User: A phenylalanine on a loop of my target sits among residues from both chains of an antibody Fv. The target is a group II intron maturase-specific domain-containing protein from Actinomycetes, possibly just one domain of it.

Target sequence: MPRHTTLTLEDIARQANPVLRGWLAYFTVFYPSVVIPLCRRVDRILMHWARNKYKRLKCSNRRAYKWLQRVRESAPKLFAHWALRY

Starting Fv: VH: EVQLQQSGAELVRAGSSVKMSCKASGYTDDLQIINWVKQRPGQGLEWIGYIFSYNGDTKYNEKFKGKTTLTVDKSSSTAYMQLRSLTSEDSAVYFCARLDVSLFLQFHNYWGQGTTLTVSS VL: DISMTQGTSSLSARLGDRVTISCRASQDIRRYLNWYQQKPDGTVSLLIYYTSNLQSGVPSRFSGSGSGTDYSLTISTLEQEDIATYFCQQASSTTSTFGGGTKLEIK

Structure prediction before any mutation:
């Protein structure tokens, strides 16, 4: 897993999306109640990455959360799991 | 390192109930799925059901719905399976299998050692 | 429910051989198929999930393929430690079922 912050968010999405699609396909049918908690876990990880990358977000989970929500609103297809409502 | 320890072998009389345990040691994630599987001597595997530790949601094989209750105690990282109205057909090894979803590309799937249940008449 | 048939209950092969174990579903399972290994001591482990995804720690000589109703597990170069019984499992509906198993022995 890339933890260093030289990658763009688009780079992260390109790497993650194939895995996310496979996970969603796997869990949606047999383990449906896992799906939304899993999506929220992925978003928390993106928030931690963003806090490490952007100085203005570093000290605030709330700012990182709001930032991620704005990204999702403006680019709802960037990450595969954002196709789900949660 | 995560290990699953299942409770010891049980010898019980027909008509009674038994409750067996599956305890995770080491790190445990709140997104654990605990599956239970039955194997009669010399036979294949039969899926019983699962419980999702996050919220306690369960799914059962219809064959086991009236026989089995799955629960979890998150504070002790222990899952339980209760079997009721035991018959000789319930004599088997019972496995628990934990699926943790580790971030980025790894499933952690661990099986317990099995609990042998013998039901006597 | 969906029945799973492993056409061969027992299979013998030589060390170094390429081995393929088949599994057939009674209806389309849309690649929701897992493979498990049970060693002679009774220990069970997941090898492959969702047809072709290798579980962490599983040797790369194992692979899975298939679609629709027909699936297979392949061991590219059979090793001594691969003596085991192999089960397929479908999880494409509200219930899950296992195949009857294929016992793999080395000549």
């Amino acid at each position: 897993m890339p933890r260093h912050t030289t990658l763009t968010l688009e780079d992260i999405a390109r790497q993650a999306n194939p895995v996310l699609r496979g996970w969603l396909a796997y869990f949606t049918v047999f383990y449906p109640s896992v799906v939304i908690p899993l999506c929220r876990r992925v978003d928390r990880i993106l928030m931690h990455w963003a806090r490490n990358k952007y100085k203005r977000l570093k000290c605030s989970n709330r700012r990182a959360y709001k930032w991620l929500q704005r990204v999702r609103e403006s680019a709802p297809k960037l990450f595969a799991h954002w196709a789900l409502r949660y | 390192e995560v290990q699953l320890q299942q409770s010891g072998a049980e010898l019980v009389r027909a008509g009674s109930s038994v409750k067996m345990s599956c305890k995770a040691s080491g790190y445990t994630d709140d997104l654990q799925i605990i599956n239970w599987v039955k194997q009669r001597p010399g036979q294949g595997l039969e899926w019983i059901g699962y419980i999702f530790s996050y919220n306690g949601d369960t799914k059962y094989n219809e064959k086991f719905k009236g026989k089995t209750t799955l629960t979890v105690d998150k504070s002790s990282s222990t899952a339980y399976m209760q079997l009721r109205s035991l018959t000789s057909e319930d004599s088997a090894v019972y496995f628990c299998a934990r699926l943790d979803v580790s971030l980025f590309l790894q499933f952690h799937n661990y099986w317990g050692q099995g609990t042998t249940l013998t039901v006597s008449s | 429910d969906i029945s799973m048939t492993q056409g061969t209950s027992s299979l013998s092969a030589r060390l170094g051989d390429r081995v393929t174990i088949s599994c057939r579903a009674s209806q389309d399972i849309r690649r929701y198929l897992n493979w498990y290994q049970q060693k002679p001591d009774g220990t069970v482990s997941l090898l492959i999930y969702y047809t072709s995804n290798l579980q962490s720690g599983v040797p790369s000589r194992f692979s899975g393929s298939g679609s629709g109703t027909d699936y297979s597990l392949t061991i590219s170069t059979l090793e001594q430690e691969d003596i085991a019984t192999y089960f397929c499992q479908q999880a494409s509906s509200t219930t899950s079922t296992f195949g009857g198993g294929t016992k793999l022995e080395i000549k």

How do they meet?

Advisor: Structures and binding outcomes here are all computed, not measured. Numbering runs sequentially along each chain, and antibody residues are marked heavy or light.

That phenylalanine is target F30, surrounded by heavy W47, Y50 and K59 and light A91 and S96. Heavy CDR3 covers target W23, Y26 and F27, while heavy CDR1 reaches target R41 on another helix.

User: What do light Y32→L and light S92→A do?

Advisor: Light Y32 rests against target A25 and V29, and light S92 grazes V29. The variant is predicted to bind more tightly and becomes the running best. The leucine meets target Y26, which also gains a hydrogen bond from light N34, while the alanine stays peripheral. A smaller side chain may let the light chain settle around that ring, though neither swap is tested alone.

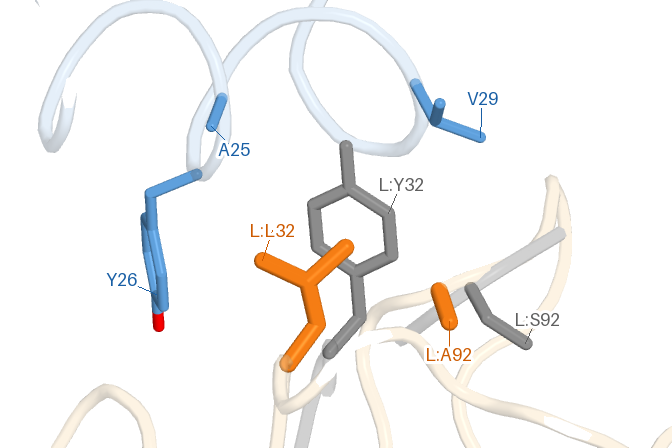
Light Y32→L and S92→A beside target A25, Y26 and V29, with old side chains gray, new ones orange and target residues blue. The close-ups each come from a single predicted structure, whose polar contacts are dashed; the description keeps to bonds found in a majority of the models.

User: Heavy S102 brushes target W23, and light Y50 lies against target G22 and Y26. What about heavy S102→R with light Y50→R?

Advisor: Predicted binding is about the same, so the running best stays. Each arginine keeps its predecessor's contacts. On the light chain, arginine's long stem may stand in for the ring.

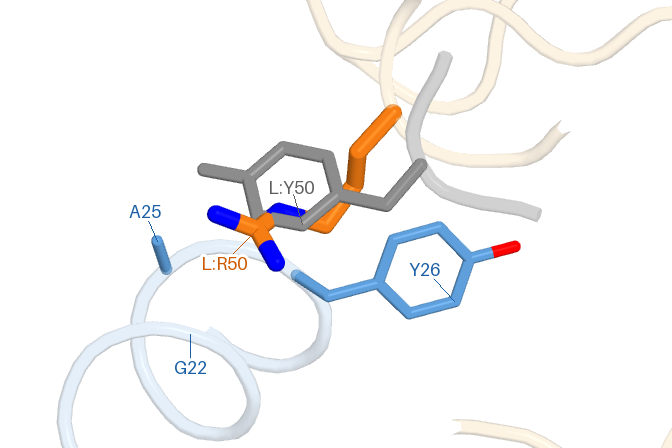
Light Y50→R with target G22, A25 and Y26.

User: Heavy D29 forms a salt bridge with target R41. How does heavy D29→S fare?

Advisor: This step is predicted to strengthen binding and is carried forward. The serine has no lasting contact, but heavy V101, F104 and L105 pick up target L38, I45 and A16, respectively. Heavy D30 also pairs with that arginine, so the neighboring acid may be dispensable, and its removal may let heavy CDR3 sit better.

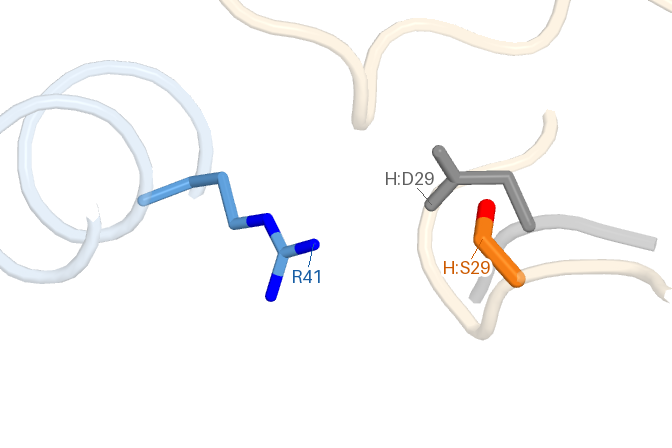
Heavy D29→S near target R41.

User: And heavy L105→G, where the leucine touches target A16 and V19?

Advisor: The design is predicted to bind more weakly, so leucine stays. Glycine only skims target V19 and W23, probably leaving a hydrophobic patch uncovered and the loop more flexible.

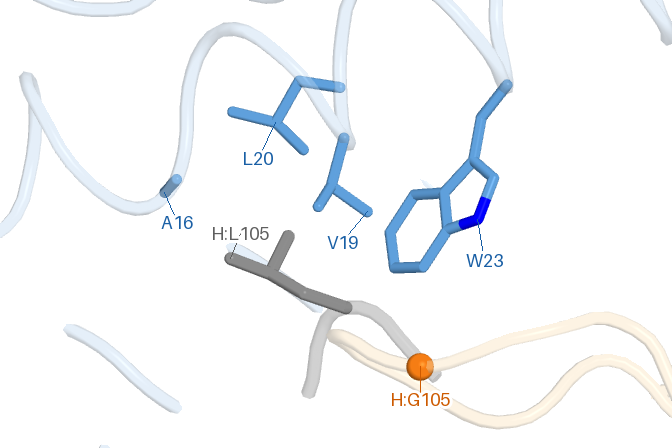
Heavy L105→G among target A16, V19, L20 and W23.

User: What happens with heavy D57→Y plus heavy Q106→I?

Advisor: Heavy D57 sits against target S33, and heavy Q106 just reaches target W23. Together the swaps are predicted to weaken binding greatly, and both are dropped. The variant cannot be placed reliably on the target, so there are no trustworthy contacts to explain the loss or assign it to either swap.

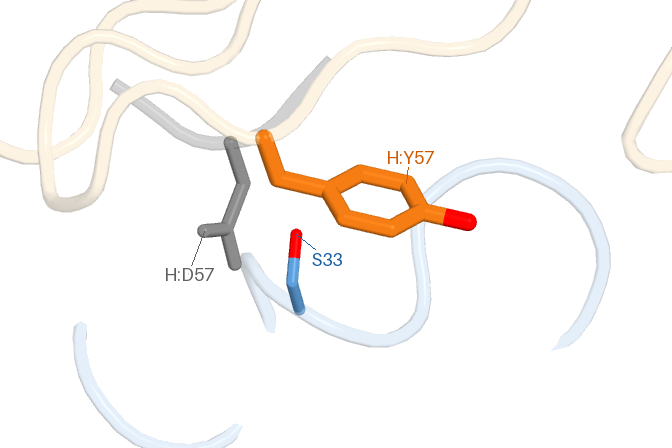
Heavy D57→Y near target S33, with the variant overlaid on the earlier design's pose.

User: Heavy I33 touches target F27, Y31 and V34, and light L32 touches target Y26 and V29. What follows from heavy I33→V and light L32→A?

Advisor: The pair is predicted to weaken binding and is not kept. Valine retains only target Y31, and alanine makes no consistent contact. Both side chains seem too short to fill their spaces, although their shares of the loss are unknown.

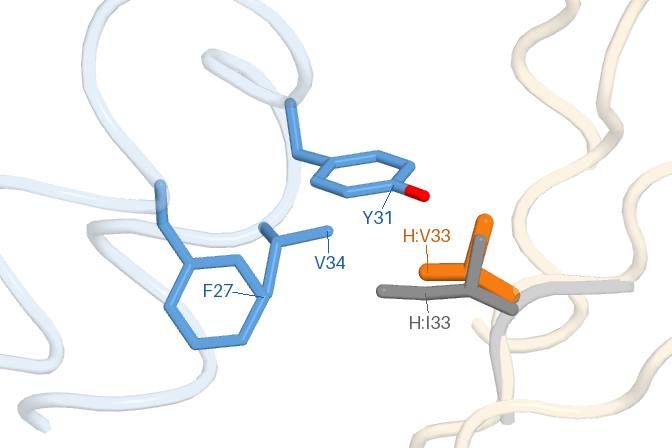
Heavy I33→V with target F27, Y31 and V34.

User: How about heavy L99→Y with light Y50→G?

Advisor: Heavy L99 leans on target F27, and light Y50 covers target A25 and Y26. This variant is predicted to bind more weakly than the running best. The new tyrosine hydrogen-bonds to target Y26, which the glycine hardly reaches. That bond may not repay the packing lost at both positions.

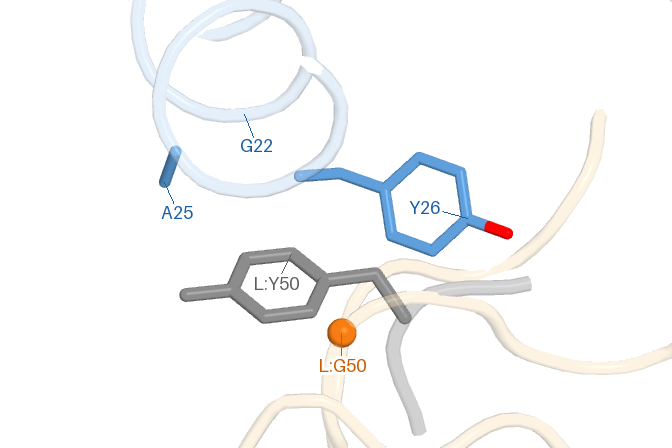
Light Y50→G beside target G22, A25 and Y26.

User: In the running best, the backbone of heavy S102 hydrogen-bonds to target R41. What does heavy S102→G do?

Advisor: It is predicted to weaken binding, so serine remains. Glycine holds no stable contact, and heavy F104 and L105 lose target I45 and V19, despite some new contacts nearby. Since the lost bond comes from the backbone, serine probably helps by shaping the loop.

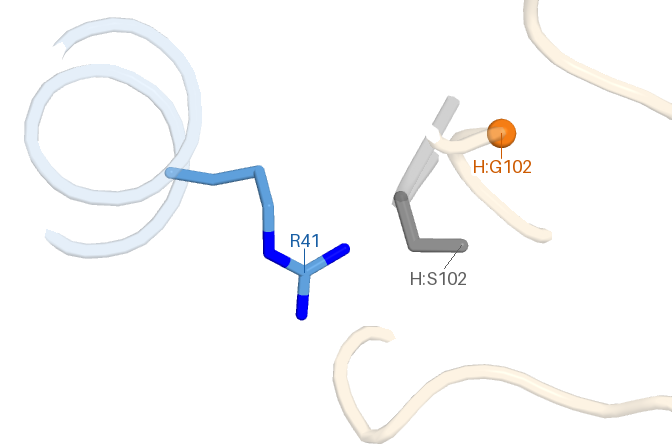
Heavy S102→G near target R41.

User: Suppose the step is heavy D57→R with light Y50→H?

Advisor: The aspartate contacts target S33, and the tyrosine target A25 and Y26. With both replaced, the Fv is predicted to bind more weakly, and the running best stands. Histidine preserves the ring's contacts, but arginine only grazes target S33, and heavy F104 loses target M1 and I45. The long, positive side chain may be the poorer fit, though the pairing leaves that open.

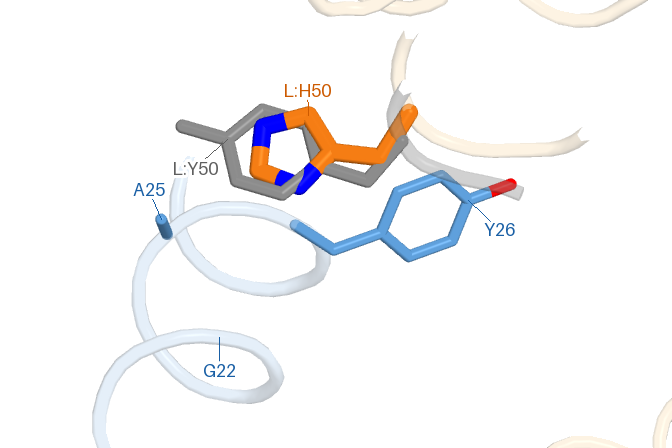
Light Y50→H with target G22, A25 and Y26.

User: Heavy K59 lies along target F30 and hydrogen-bonds to its backbone, while heavy L99 touches target F27. What about heavy K59→M and L99→D?

Advisor: That design is predicted to bind far more weakly and is discarded. Methionine loses hold of target F30, and heavy Y50 also loses its bond to that backbone. Aspartate hydrogen-bonds to target Y26. Loosening the grip on the loop and placing a charge among aromatic rings could both be costly.

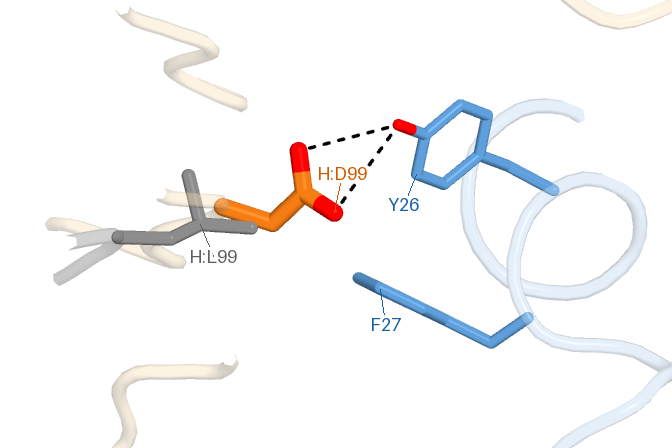
Heavy L99→D beside target Y26 and F27.

User: Light S96 also borders target F30. What comes of light S96→A?

Advisor: Removing the hydroxyl is predicted to weaken binding, so serine is retained. Alanine still touches target F30, while light Y50 loses target Y26. The contacts offer no clear explanation.

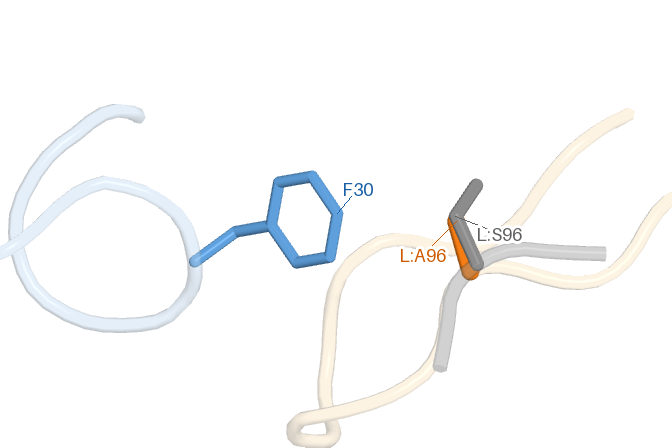
Light S96→A next to target F30.

User: And heavy S102→P, at the serine whose backbone bonds to target R41?

Advisor: The proline variant is predicted to bind more weakly and is set aside. It meets target W23 and F27 but gives up the hydrogen bond. Flexible glycine and rigid proline both lose that bond, suggesting that this loop's backbone arrangement matters more than added packing.

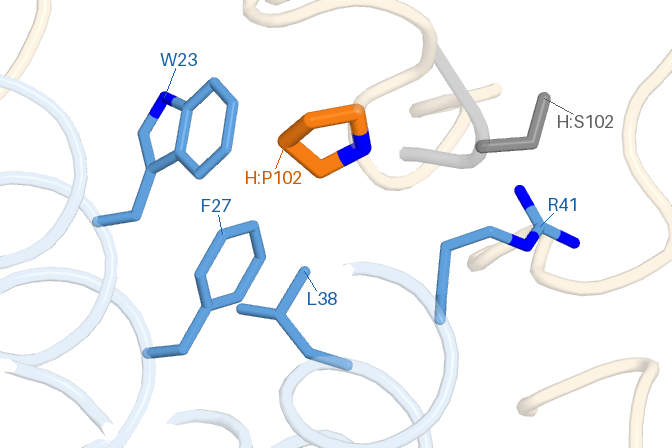
Heavy S102→P among target W23, F27, L38 and R41.

User: What do heavy Q106→K and light A91→I bring?

Advisor: The glutamine brushes target W23, and the alanine touches target F30. This combination is predicted to bind more tightly and becomes the running best. Lysine remains at the fringe, whereas isoleucine spans target Y26 and F30. Filling the space between those rings is a plausible cause, but a contribution from lysine cannot be excluded.

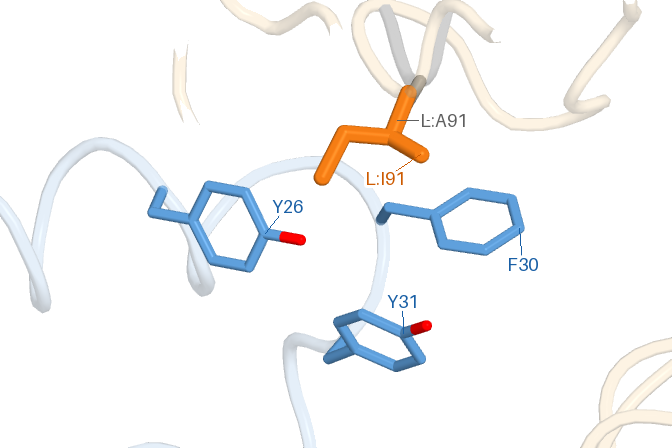
Light A91→I with target Y26, F30 and Y31.

User: Heavy F52 covers target S33, V34 and P37, and heavy N55 skims S33. How do heavy F52→N and N55→R fare?

Advisor: They are predicted to weaken binding, and neither is kept. Asparagine makes only glancing contact with target S33 and V34, and arginine stays marginal. A small polar group probably cannot replace a broad ring on this surface, though that swap is not isolated.

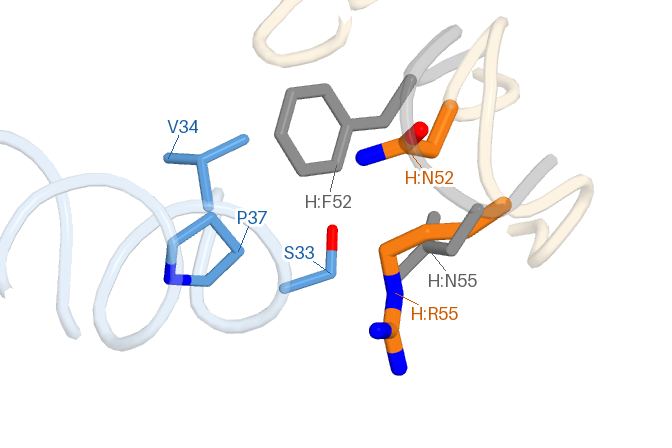
Heavy F52→N and N55→R near target S33, V34 and P37.

User: What about heavy I33→A alone, where isoleucine meets target F27, Y31 and V34?

Advisor: With alanine, the design is predicted to bind more weakly, so isoleucine stays. Only the contact with target Y31 survives at this position, as with valine. This supports the idea that the hydrophobic cluster needs isoleucine's reach.

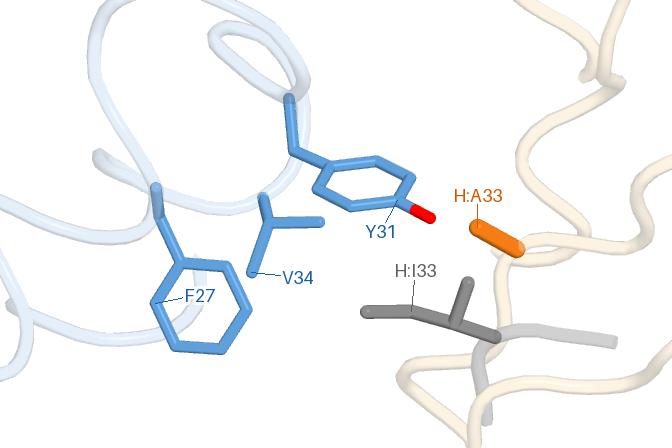
Heavy I33→A beside target F27, Y31 and V34.

User: Heavy Y54 rests on target P37, and heavy D57 now hydrogen-bonds to target S33. What happens with heavy Y54→F and D57→E?

Advisor: Predicted binding is essentially unchanged, and the running best holds. Phenylalanine still meets the proline, and glutamate keeps the hydrogen bond. The ring and the carboxylate appear to be the useful parts.

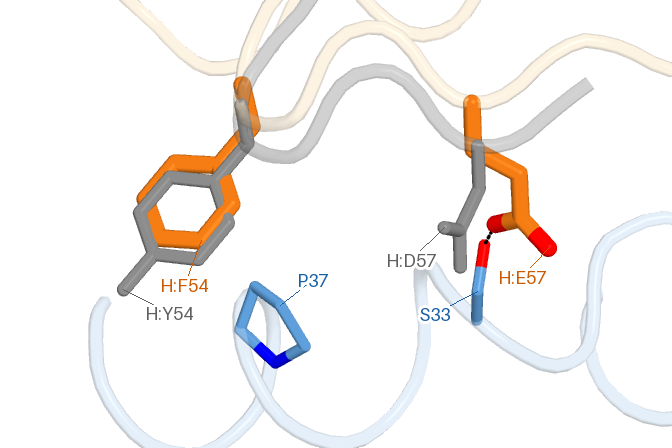
Heavy Y54→F and D57→E with target S33 and P37.

User: And heavy L31→Q together with heavy V101→P?

Advisor: The leucine lies along target R41, and the valine touches target F27 and L38. This step is predicted to weaken binding and is not adopted. Glutamine makes only faint contacts, proline trades target L38 for V34, and heavy D30 loses its salt bridge to target R41. Either swap could be disturbing the fit against that helix.

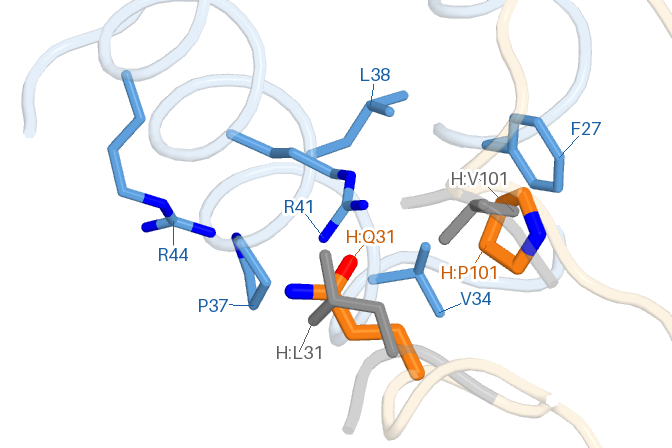
Heavy L31→Q and V101→P among target F27, V34, P37, L38, R41 and R44.

User: Which design is best overall?

Advisor: It carries heavy D29→S and Q106→K with light Y32→L, A91→I and S92→A. It is predicted to bind far more tightly than the starting Fv, and its interface is modelled with confidence.

Final Fv: VH: EVQLQQSGAELVRAGSSVKMSCKASGYTSDLQIINWVKQRPGQGLEWIGYIFSYNGDTKYNEKFKGKTTLTVDKSSSTAYMQLRSLTSEDSAVYFCARLDVSLFLKFHNYWGQGTTLTVSS VL: DISMTQGTSSLSARLGDRVTISCRASQDIRRLLNWYQQKPDGTVSLLIYYTSNLQSGVPSRFSGSGSGTDYSLTISTLEQEDIATYFCQQIASTTSTFGGGTKLEIK

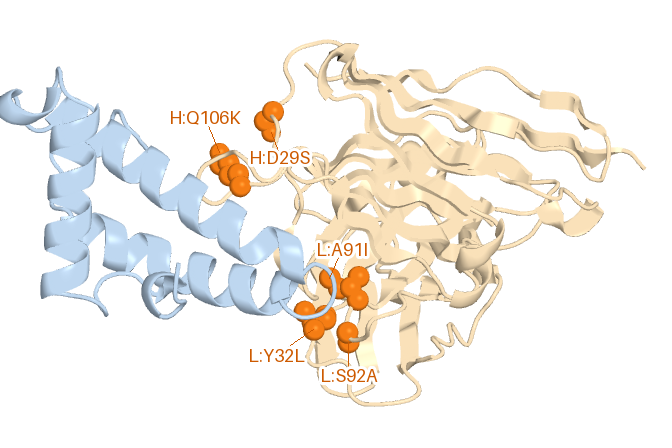
The whole final complex, with the target pale blue, the Fv pale orange and side chains that differ from the start as orange spheres.

User: What does this target want from a binder?

Advisor: The predictions favor closely fitted hydrophobic side chains around target Y26, F27, F30 and Y31: isoleucine at heavy 33 and light 91, leucine at heavy 99 and light 32, valine at heavy 101 and phenylalanine at heavy 107. Heavy F104 and L105 extend that cover across the helices, and rings at heavy 52 and 54 suit the surface around target P37.

The favored polar contacts are heavy Y50 and K59 to the backbone of target F30, heavy N35 to target Y31, light N34 to target Y26, an acid at heavy 57 facing target S33, and heavy D30 paired with target R41. Beside that pair, serine is preferred to another aspartate at heavy 29.

The predictions argue against shrinking heavy I33 or L105, putting glycine or proline at heavy 102, and removing the hydroxyl of light S96. Less certainly, because the swaps come in pairs, they disfavor tyrosine or arginine at heavy 57, tyrosine or aspartate at heavy 99, and giving up heavy F52 or K59.